A nanobody against a HicA family toxin

The starting design was a 115-residue nanobody modelled against a mostly helical surface of a bacterial HicA family toxin, part of a type II toxin-antitoxin system. All structures and binding effects here came from computation, and none was measured.

Target sequence: MSQIAKLLEKLKRKPTPSDIPFSDVDRLLRAYGFVQRQPAGGSSHFTYTHPELTDFILTIARHGGKVKKGYVRKTVEAIERVRELYGGDLE

Starting nanobody: EVQLVESGGGLVQTGDSLRLSCAASGSLSRIDAMAWFRQAPGKQRELVARVIGETEKLYADFAKVRFTISRDTAKQTVYLQMSSLRPEDTAVYYCAVYDDSWDYWGQGTQVTVSS

The predicted pose of the binder on its target:
Amino acid sequence: MSQIAKLLEKLKRKPTPSDIPFSDVDRLLRAYGFVQRQPAGGSSHFTYTHPELTDFILTIARHGGKVKKGYVRKTVEAIERVRELYGGDLE
Amino acid sequence: EVQLVESGGGLVQTGDSLRLSCAASGSLSRIDAMAWFRQAPGKQRELVARVIGETEKLYADFAKVRFTISRDTAKQTVYLQMSSLRPEDTAVYYCAVYDDSWDYWGQGTQVTVSS
């Protein structure tokens, strides 16, 4: 099982984990094709778009380098949407 | 430094098949994803297919039936098998490799499908 697959599986656990490193969330989103749009002014909120998802915007807050469970859940939901819409045969 | 070596492009006829290859070499600590993109003249670059980790595959709608992406983890190589090619598949095809902190792009290989 790849490191990306292990990371996604970790974030999908119930109850939803909290205090996940932001770098892990960013790495996972990037692997699935999301593009970070850095906000101006040093905001703790980072916006992600996906070229294949028209009008989709995901916002993730970083607190002390970590991501709280509400945003972990949003991350999983965004990734699962991409997987559902663009998944081929799973092997 | 990472180098991407693309091969397999060329001029083919409508209905033909073609297999693109892209080998990644250099100091890669891990590969999170490998992908093929394409860009036709006057159009934006678009995803063709992505393999995440070693086995999970995502395809653009136009590619789901006719194209297959695969990865040889031992060789750090990604392939794109294209079948039933059409003139609208004419484009420069780009290999992309994503590791932890970087993404790398090949220079592209031309695929031209004549009618």

Numbering runs sequentially along each chain, without an antibody scheme. In the binder's CDR1 loop, Asp32 formed a salt bridge with target Arg27, and Arg30 hydrogen-bonded to target Gln3. In CDR2, Arg50, Ile52, Glu56 and Leu58 gathered around target Tyr32, while Lys57 and Tyr59 made backbone hydrogen bonds to target Gly88 and Tyr86. CDR3 reached target Arg30 through the backbone of Asp99 and Asp100. Each round mutated the best design so far, called the parent sequence.

Round 1 introduced R30Y/R50T/K57R, and predicted binding weakened greatly relative to the parent sequence. The variant had no reliable placement on the target. Binder Arg30 had bonded to target Gln3, and Arg50 had rested against target Tyr32, which a short threonine might not reach. With three mutations together, none could be singled out.

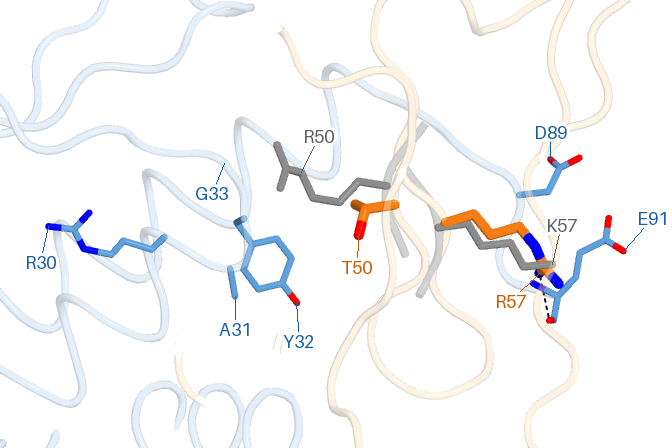
K57R and R50T near target Arg30, Ala31, Tyr32 and Asp89, with old side chains gray, new ones orange and target residues blue. These views use one predicted model apiece and draw its polar contacts as dashes; some don't hold up in repeat predictions, and the text doesn't count them.

For round 2, R30E/T55K/L58R, the computed direction of binding was sharply downward. Again no dependable complex emerged. Binder Thr55 had made no lasting contact, but Leu58 had lain against target Tyr32 and Tyr86, where a charged arginine may fit poorly. Glutamate at binder position 30 might have been expected to attract target Arg27, yet any such benefit did not save the combination.

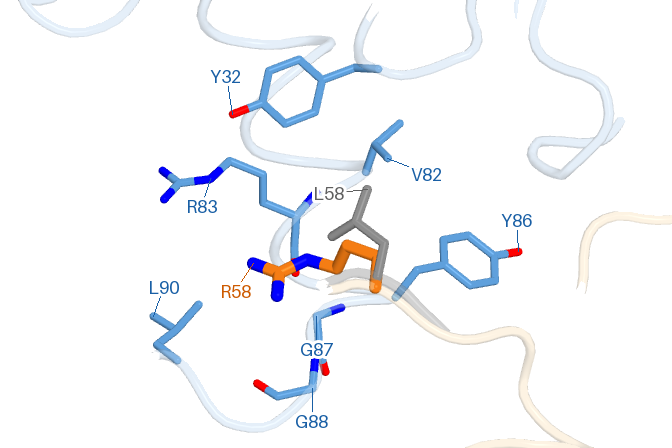
L58R laid onto the parent's pose, near target Tyr32, Arg83 and Tyr86.

In round 3 the binder received I52V/K57R/Y98L, and the predicted outcome was an improvement. Binder Tyr98 had only grazed target Arg30, whereas Leu98 settled against both Arg30 and Ala31, suggesting a better fit for a branched aliphatic side chain. Val52 kept target Ala31 and Tyr32 but gave up Ile4, and Arg57 preserved the backbone bond to target Gly88. Binder Leu47 lost touch with target Glu52. The credit belonged to the set, and all three mutations were carried forward.

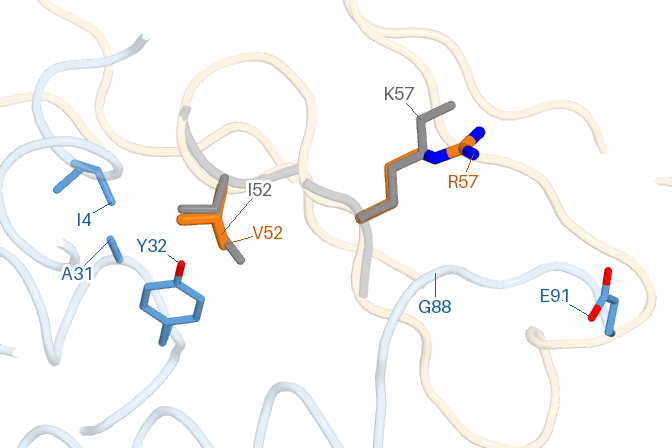
I52V and K57R with target Ile4, Ala31, Tyr32 and Gly88.

With D103E, in round 4, the binder was predicted to hold the target more tightly. Neither aspartate nor the longer glutamate made a steady target contact from this CDR3 position. Elsewhere, binder Ala33 and Leu47 regained their contacts with target Ala31 and Glu52, respectively, so the effect may have been an indirect adjustment of the pose. Glu103 joined the parent sequence.

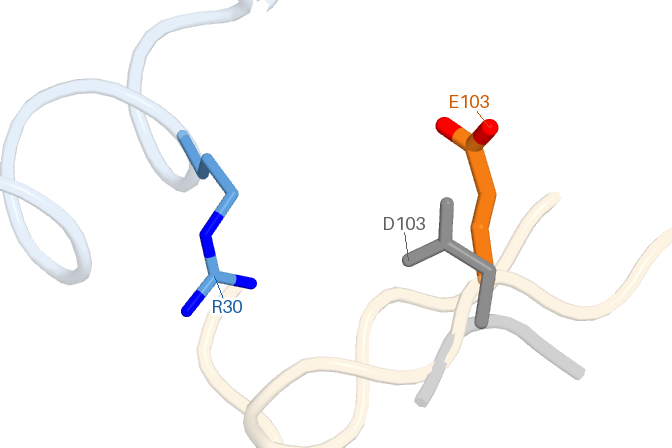
D103E with target Arg30.

Round 5 tested R30I, which severely weakened modelled binding. In the parent sequence, binder Arg30 now merely brushed target Arg27, yet with isoleucine the complex could not be placed reliably. So slight a contact does not explain the loss. Tyrosine and glutamate here had also appeared in unsuccessful variants, so arginine may have supported the loop in a way contacts did not reveal.

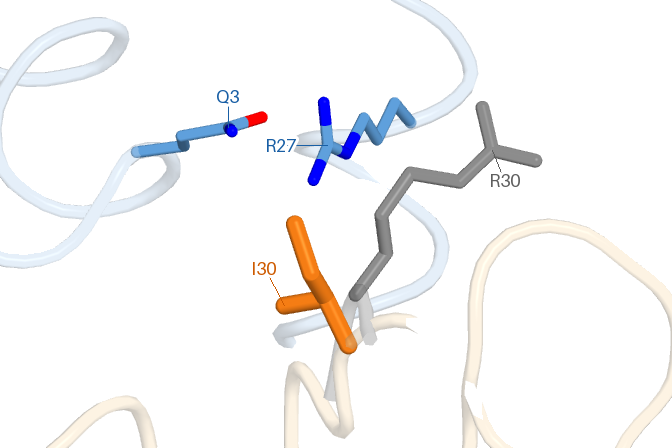
R30I laid onto the parent's pose, beside target Gln3 and Arg27.

Round 6, D32I/L58V, sent predicted binding steeply downward and left no credible pose. Binder Asp32 had touched target Ile4 and paired with the positive charge of Arg27, a pairing isoleucine cannot make. Valine also shortened the side chain that had lain against target Tyr32 and Tyr86. Either loss could have mattered.

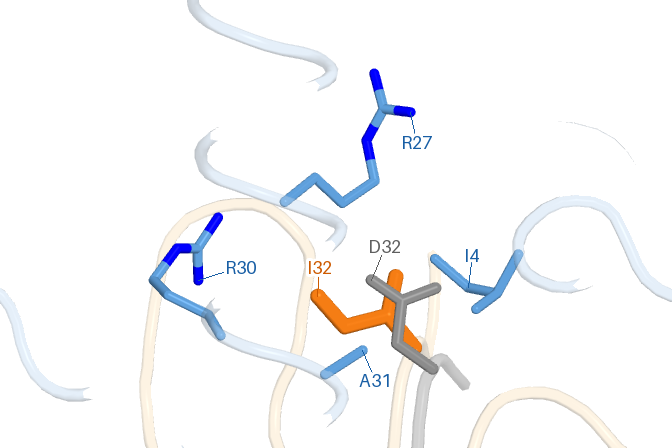
D32I with target Ile4, Arg27, Arg30 and Ala31.

The mutations of round 7 were V52I/L98Y/S101R, and the computed result was a decline. Binder Ile52 recovered target Ile4, but Tyr98 surrendered leucine's packing against target Arg30 and Ala31 and only skimmed Arg30. Arg101, like the serine before it, hardly met the target. This was consistent with Leu98 mattering more than the Ile4 contact, although the added arginine clouded the comparison.

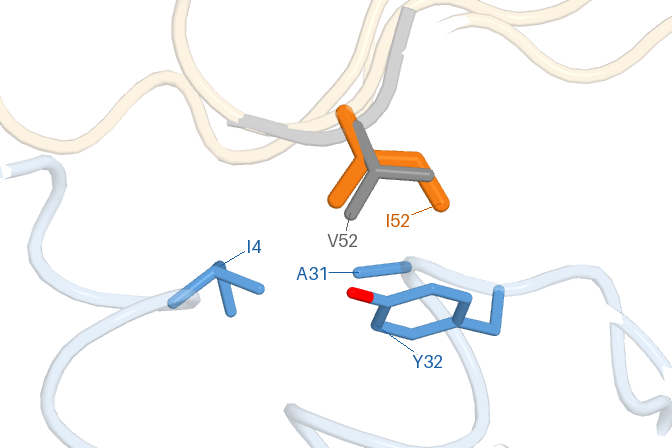
V52I with target Ile4, Ala31 and Tyr32.

With L98V alone, in round 8, the binder was expected to bind far more loosely. Val98 still met target Arg30 but no longer reached Ala31. Both side chains are hydrophobic, so leucine's extra length, or its branching farther from the backbone, probably made the difference.

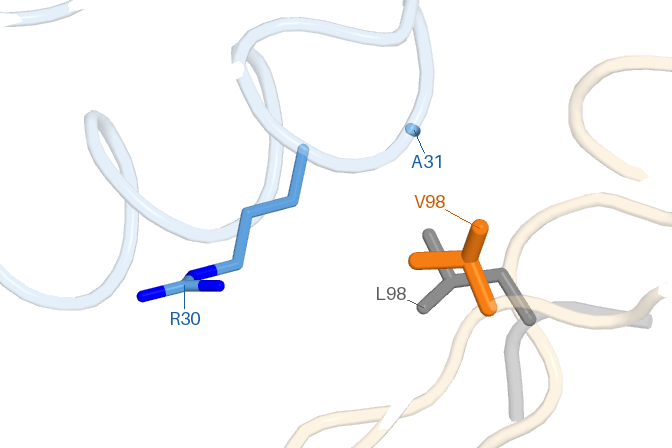
L98V with target Arg30 and Ala31.

Round 9 brought D99A/W102R, and predicted binding improved on the parent sequence. Neither old residue had held a steady target contact; Ala99 made none either, and Arg102 only brushed target Arg30. The gains appeared elsewhere: binder Glu54 met target Ser2, and the backbone of Ser101 hydrogen-bonded to target Arg30. The pair may have let CDR3 settle differently, though their separate contributions were unknown. Both mutations were kept.

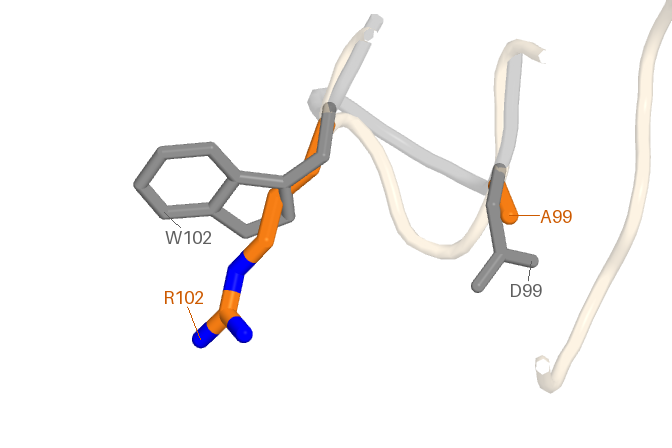
W102R and D99A, with no target residue near enough to be drawn.

For D32A/L98G, in round 10, modelled binding fell a long way, and no trustworthy pose remained. Alanine removed the binder's charge partner for target Arg27, while glycine removed the whole side chain that had covered target Arg30 and Ala31. Both losses lay along the same target helix and may have compounded each other.

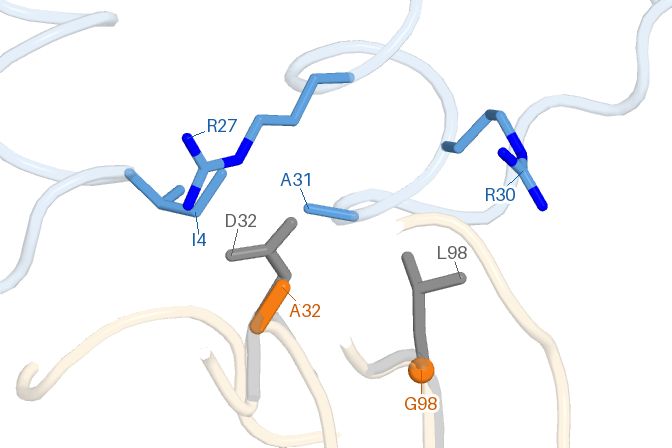
D32A and L98G laid onto the parent's pose, near target Ile4, Arg27, Arg30 and Ala31.

Round 11 made the mutations D32S/Y59K/L98A, and the predicted outcome was a large decline. The binder again lacked a convincing placement. Serine is polar but cannot replace a salt bridge, and alanine offers little of leucine's packing surface. Lysine could in principle keep the backbone bond from binder Tyr59 to target Tyr86, but it lacks the ring that may have helped cover target Gly88.

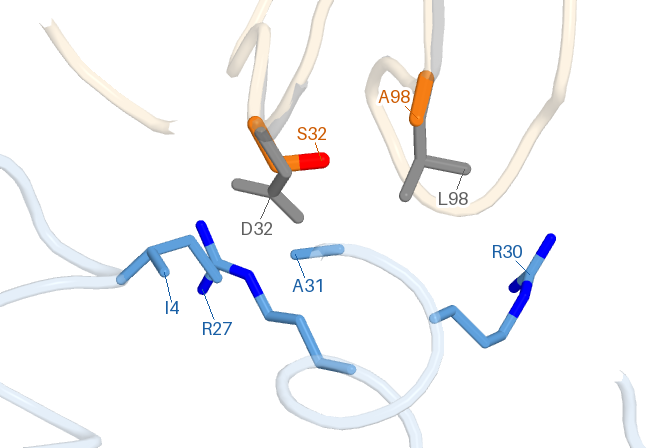
D32S and L98A laid onto the parent's pose, near target Ile4, Arg27, Arg30 and Ala31.

E56W, in round 12, was predicted to make the binder hold on much more loosely. Binder Glu56 had hydrogen-bonded to target Tyr32 and formed a salt bridge with Arg83. Tryptophan still lay against both but made neither polar interaction. Binder Arg50 and Leu58 also lost target Tyr32, and Tyr59 lost its backbone bond to target Tyr86. The bulky ring seemed to disturb the surrounding CDR2 contacts as well as removing a useful charge.

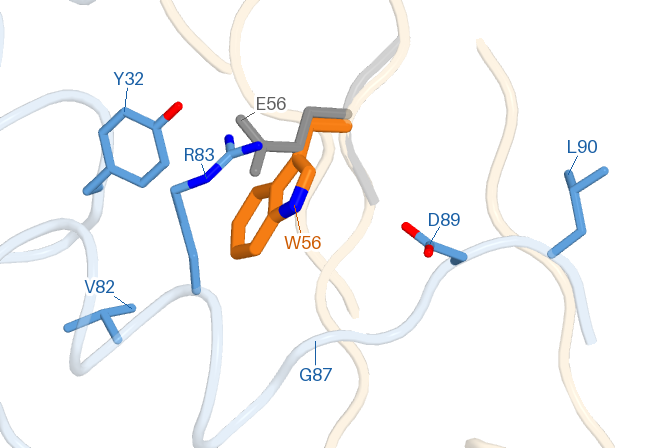
E56W with target Tyr32, Val82, Arg83 and Asp89.

Round 13 introduced V52M/G53W/R57Q, and computed binding weakened drastically, with no reliable complex. Binder Val52 had fitted against target Ala31 and Tyr32, and Gly53 had passed close by target Ser2 and Ile4, so larger residues may have crowded this spot. Binder Arg57 had by now added a salt bridge with target Asp89, which neutral glutamine could not retain.

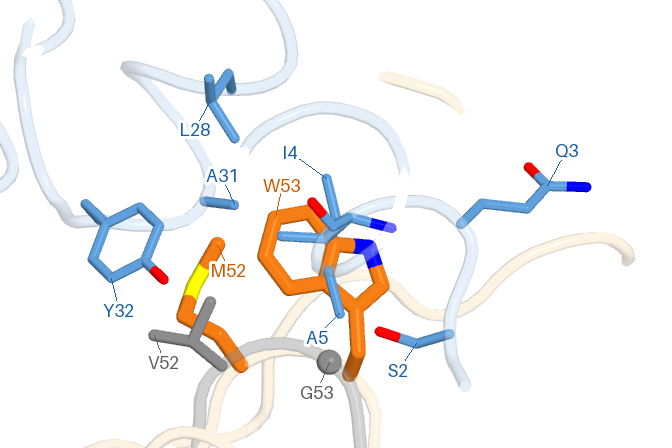
G53W and V52M laid onto the parent's pose, near target Ser2, Ile4, Ala31 and Tyr32.

In round 14, D32V/L58W/L98Q, the predicted direction was strongly downward. No pose could be trusted. Valine dropped the charge facing target Arg27, tryptophan added bulk against target Tyr32 and Tyr86, and glutamine put a polar group where leucine had met target Ala31. Each was a plausible cause.

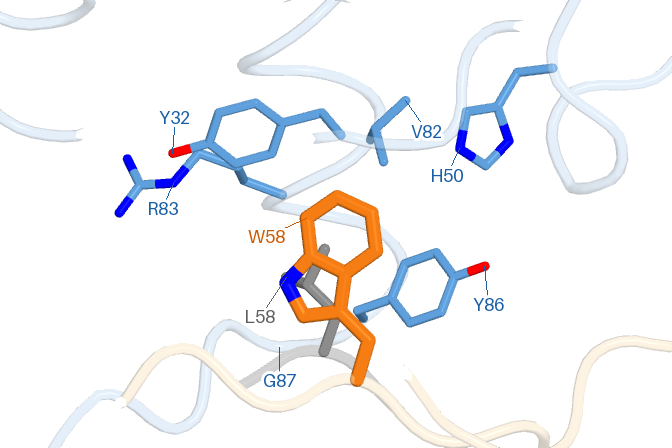
L58W with target Tyr32, Val82, Arg83 and Tyr86.

The binder received A33P/L98F in round 15, and the modelled outcome was a steep decline. Binder Ala33 and Leu98 had both rested against target Ala31, but the variant found no dependable position. Proline may have strained the CDR1 backbone, and phenylalanine may have shared the poor fit suggested for tyrosine at position 98.

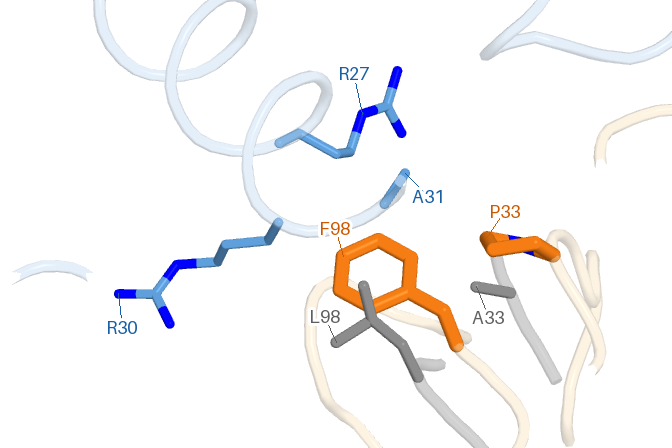
L98F and A33P with target Arg27, Arg30 and Ala31.

With D32G, in round 16, the binder was expected to bind far less tightly, and it again lost any reliable placement. Earlier replacements of binder Asp32 had all come with other mutations; this one showed that changing the position alone was enough. Glycine adds flexibility, but the feature shared by every replacement was the absence of a negative charge, pointing to the salt bridge with target Arg27.

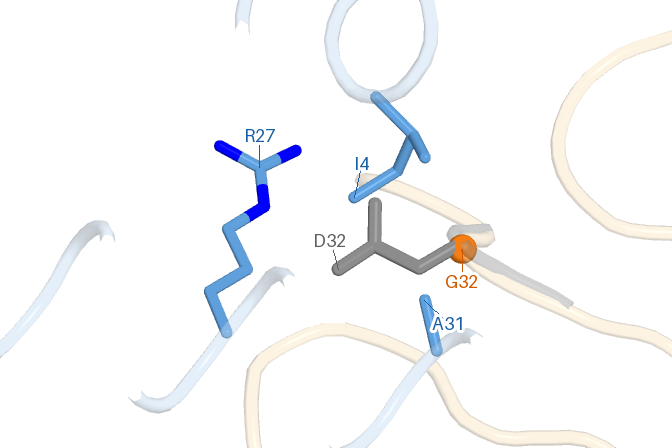
D32G laid onto the parent's pose, beside target Ile4, Arg27 and Ala31.

Round 17 tested A33L, and predicted binding weakened relative to the parent sequence. Binder Ala33 had sat snugly against target Ala31, whereas the larger leucine only grazed Arg30 and Ala31. Binder Leu98 lost target Ala31, and Arg50 exchanged its contact with target Tyr32 for a salt bridge with target Glu52. The extra bulk apparently shifted the interface, and the new charge pair did not compensate.

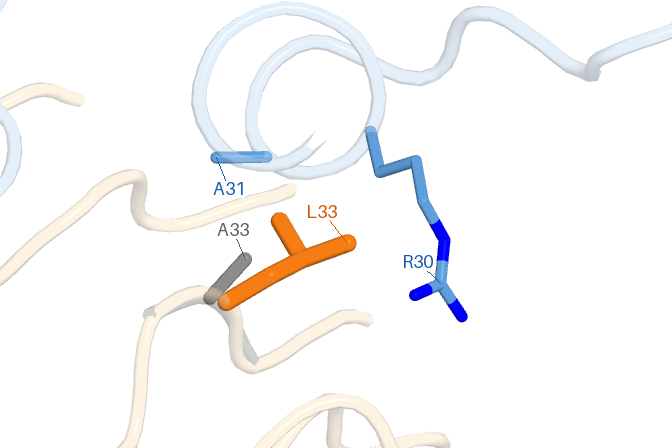
A33L with target Arg30 and Ala31.

The best design was therefore the one from round 9, carrying I52V/K57R/Y98L/D99A/W102R/D103E. It was predicted to bind far better than the starting design, with a confidently modelled interface.

Final nanobody: EVQLVESGGGLVQTGDSLRLSCAASGSLSRIDAMAWFRQAPGKQRELVARVVGETERLYADFAKVRFTISRDTAKQTVYLQMSSLRPEDTAVYYCAVLADSREYWGQGTQVTVSS

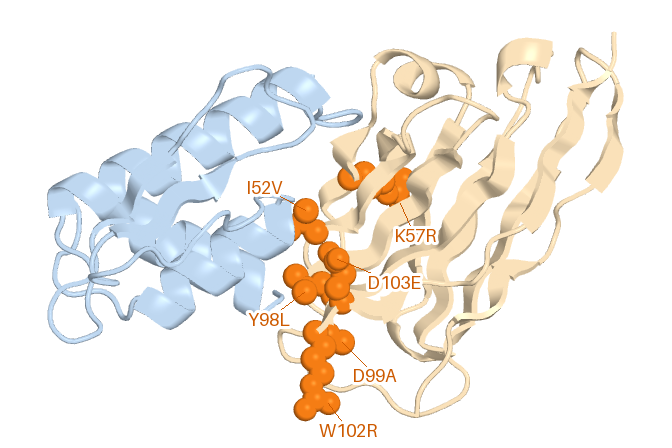
The whole final complex, with the target pale blue, the binder pale orange and side chains that differ from the start as orange spheres.

For this target, the predictions favored closely fitted nonpolar side chains flanked by complementary charges. Around target Ala31 and Tyr32, that meant leucine at binder position 98, a small alanine at 33 and a compact aliphatic residue such as valine at 52. The charge pairs best supported by single mutations were binder Asp32 with target Arg27 and binder Glu56 with target Arg83. Binder Arg30 was also worth keeping, although its role was unclear.

Along CDR2, the best design kept Arg50 and Leu58 against target Tyr32, paired Arg57 with target Asp89, and held backbone bonds from Arg57 and Tyr59 to target Gly88 and Tyr86, though none of these positions was tested alone. CDR3 positions 99, 102 and 103, with little direct contact, offered room for gains. The predictions argued against removing either anchoring acid, shortening Leu98 or adding bulk at positions 33 and 56, and, less certainly, against aromatic rings at 98 or large residues at 52, 53 and 58.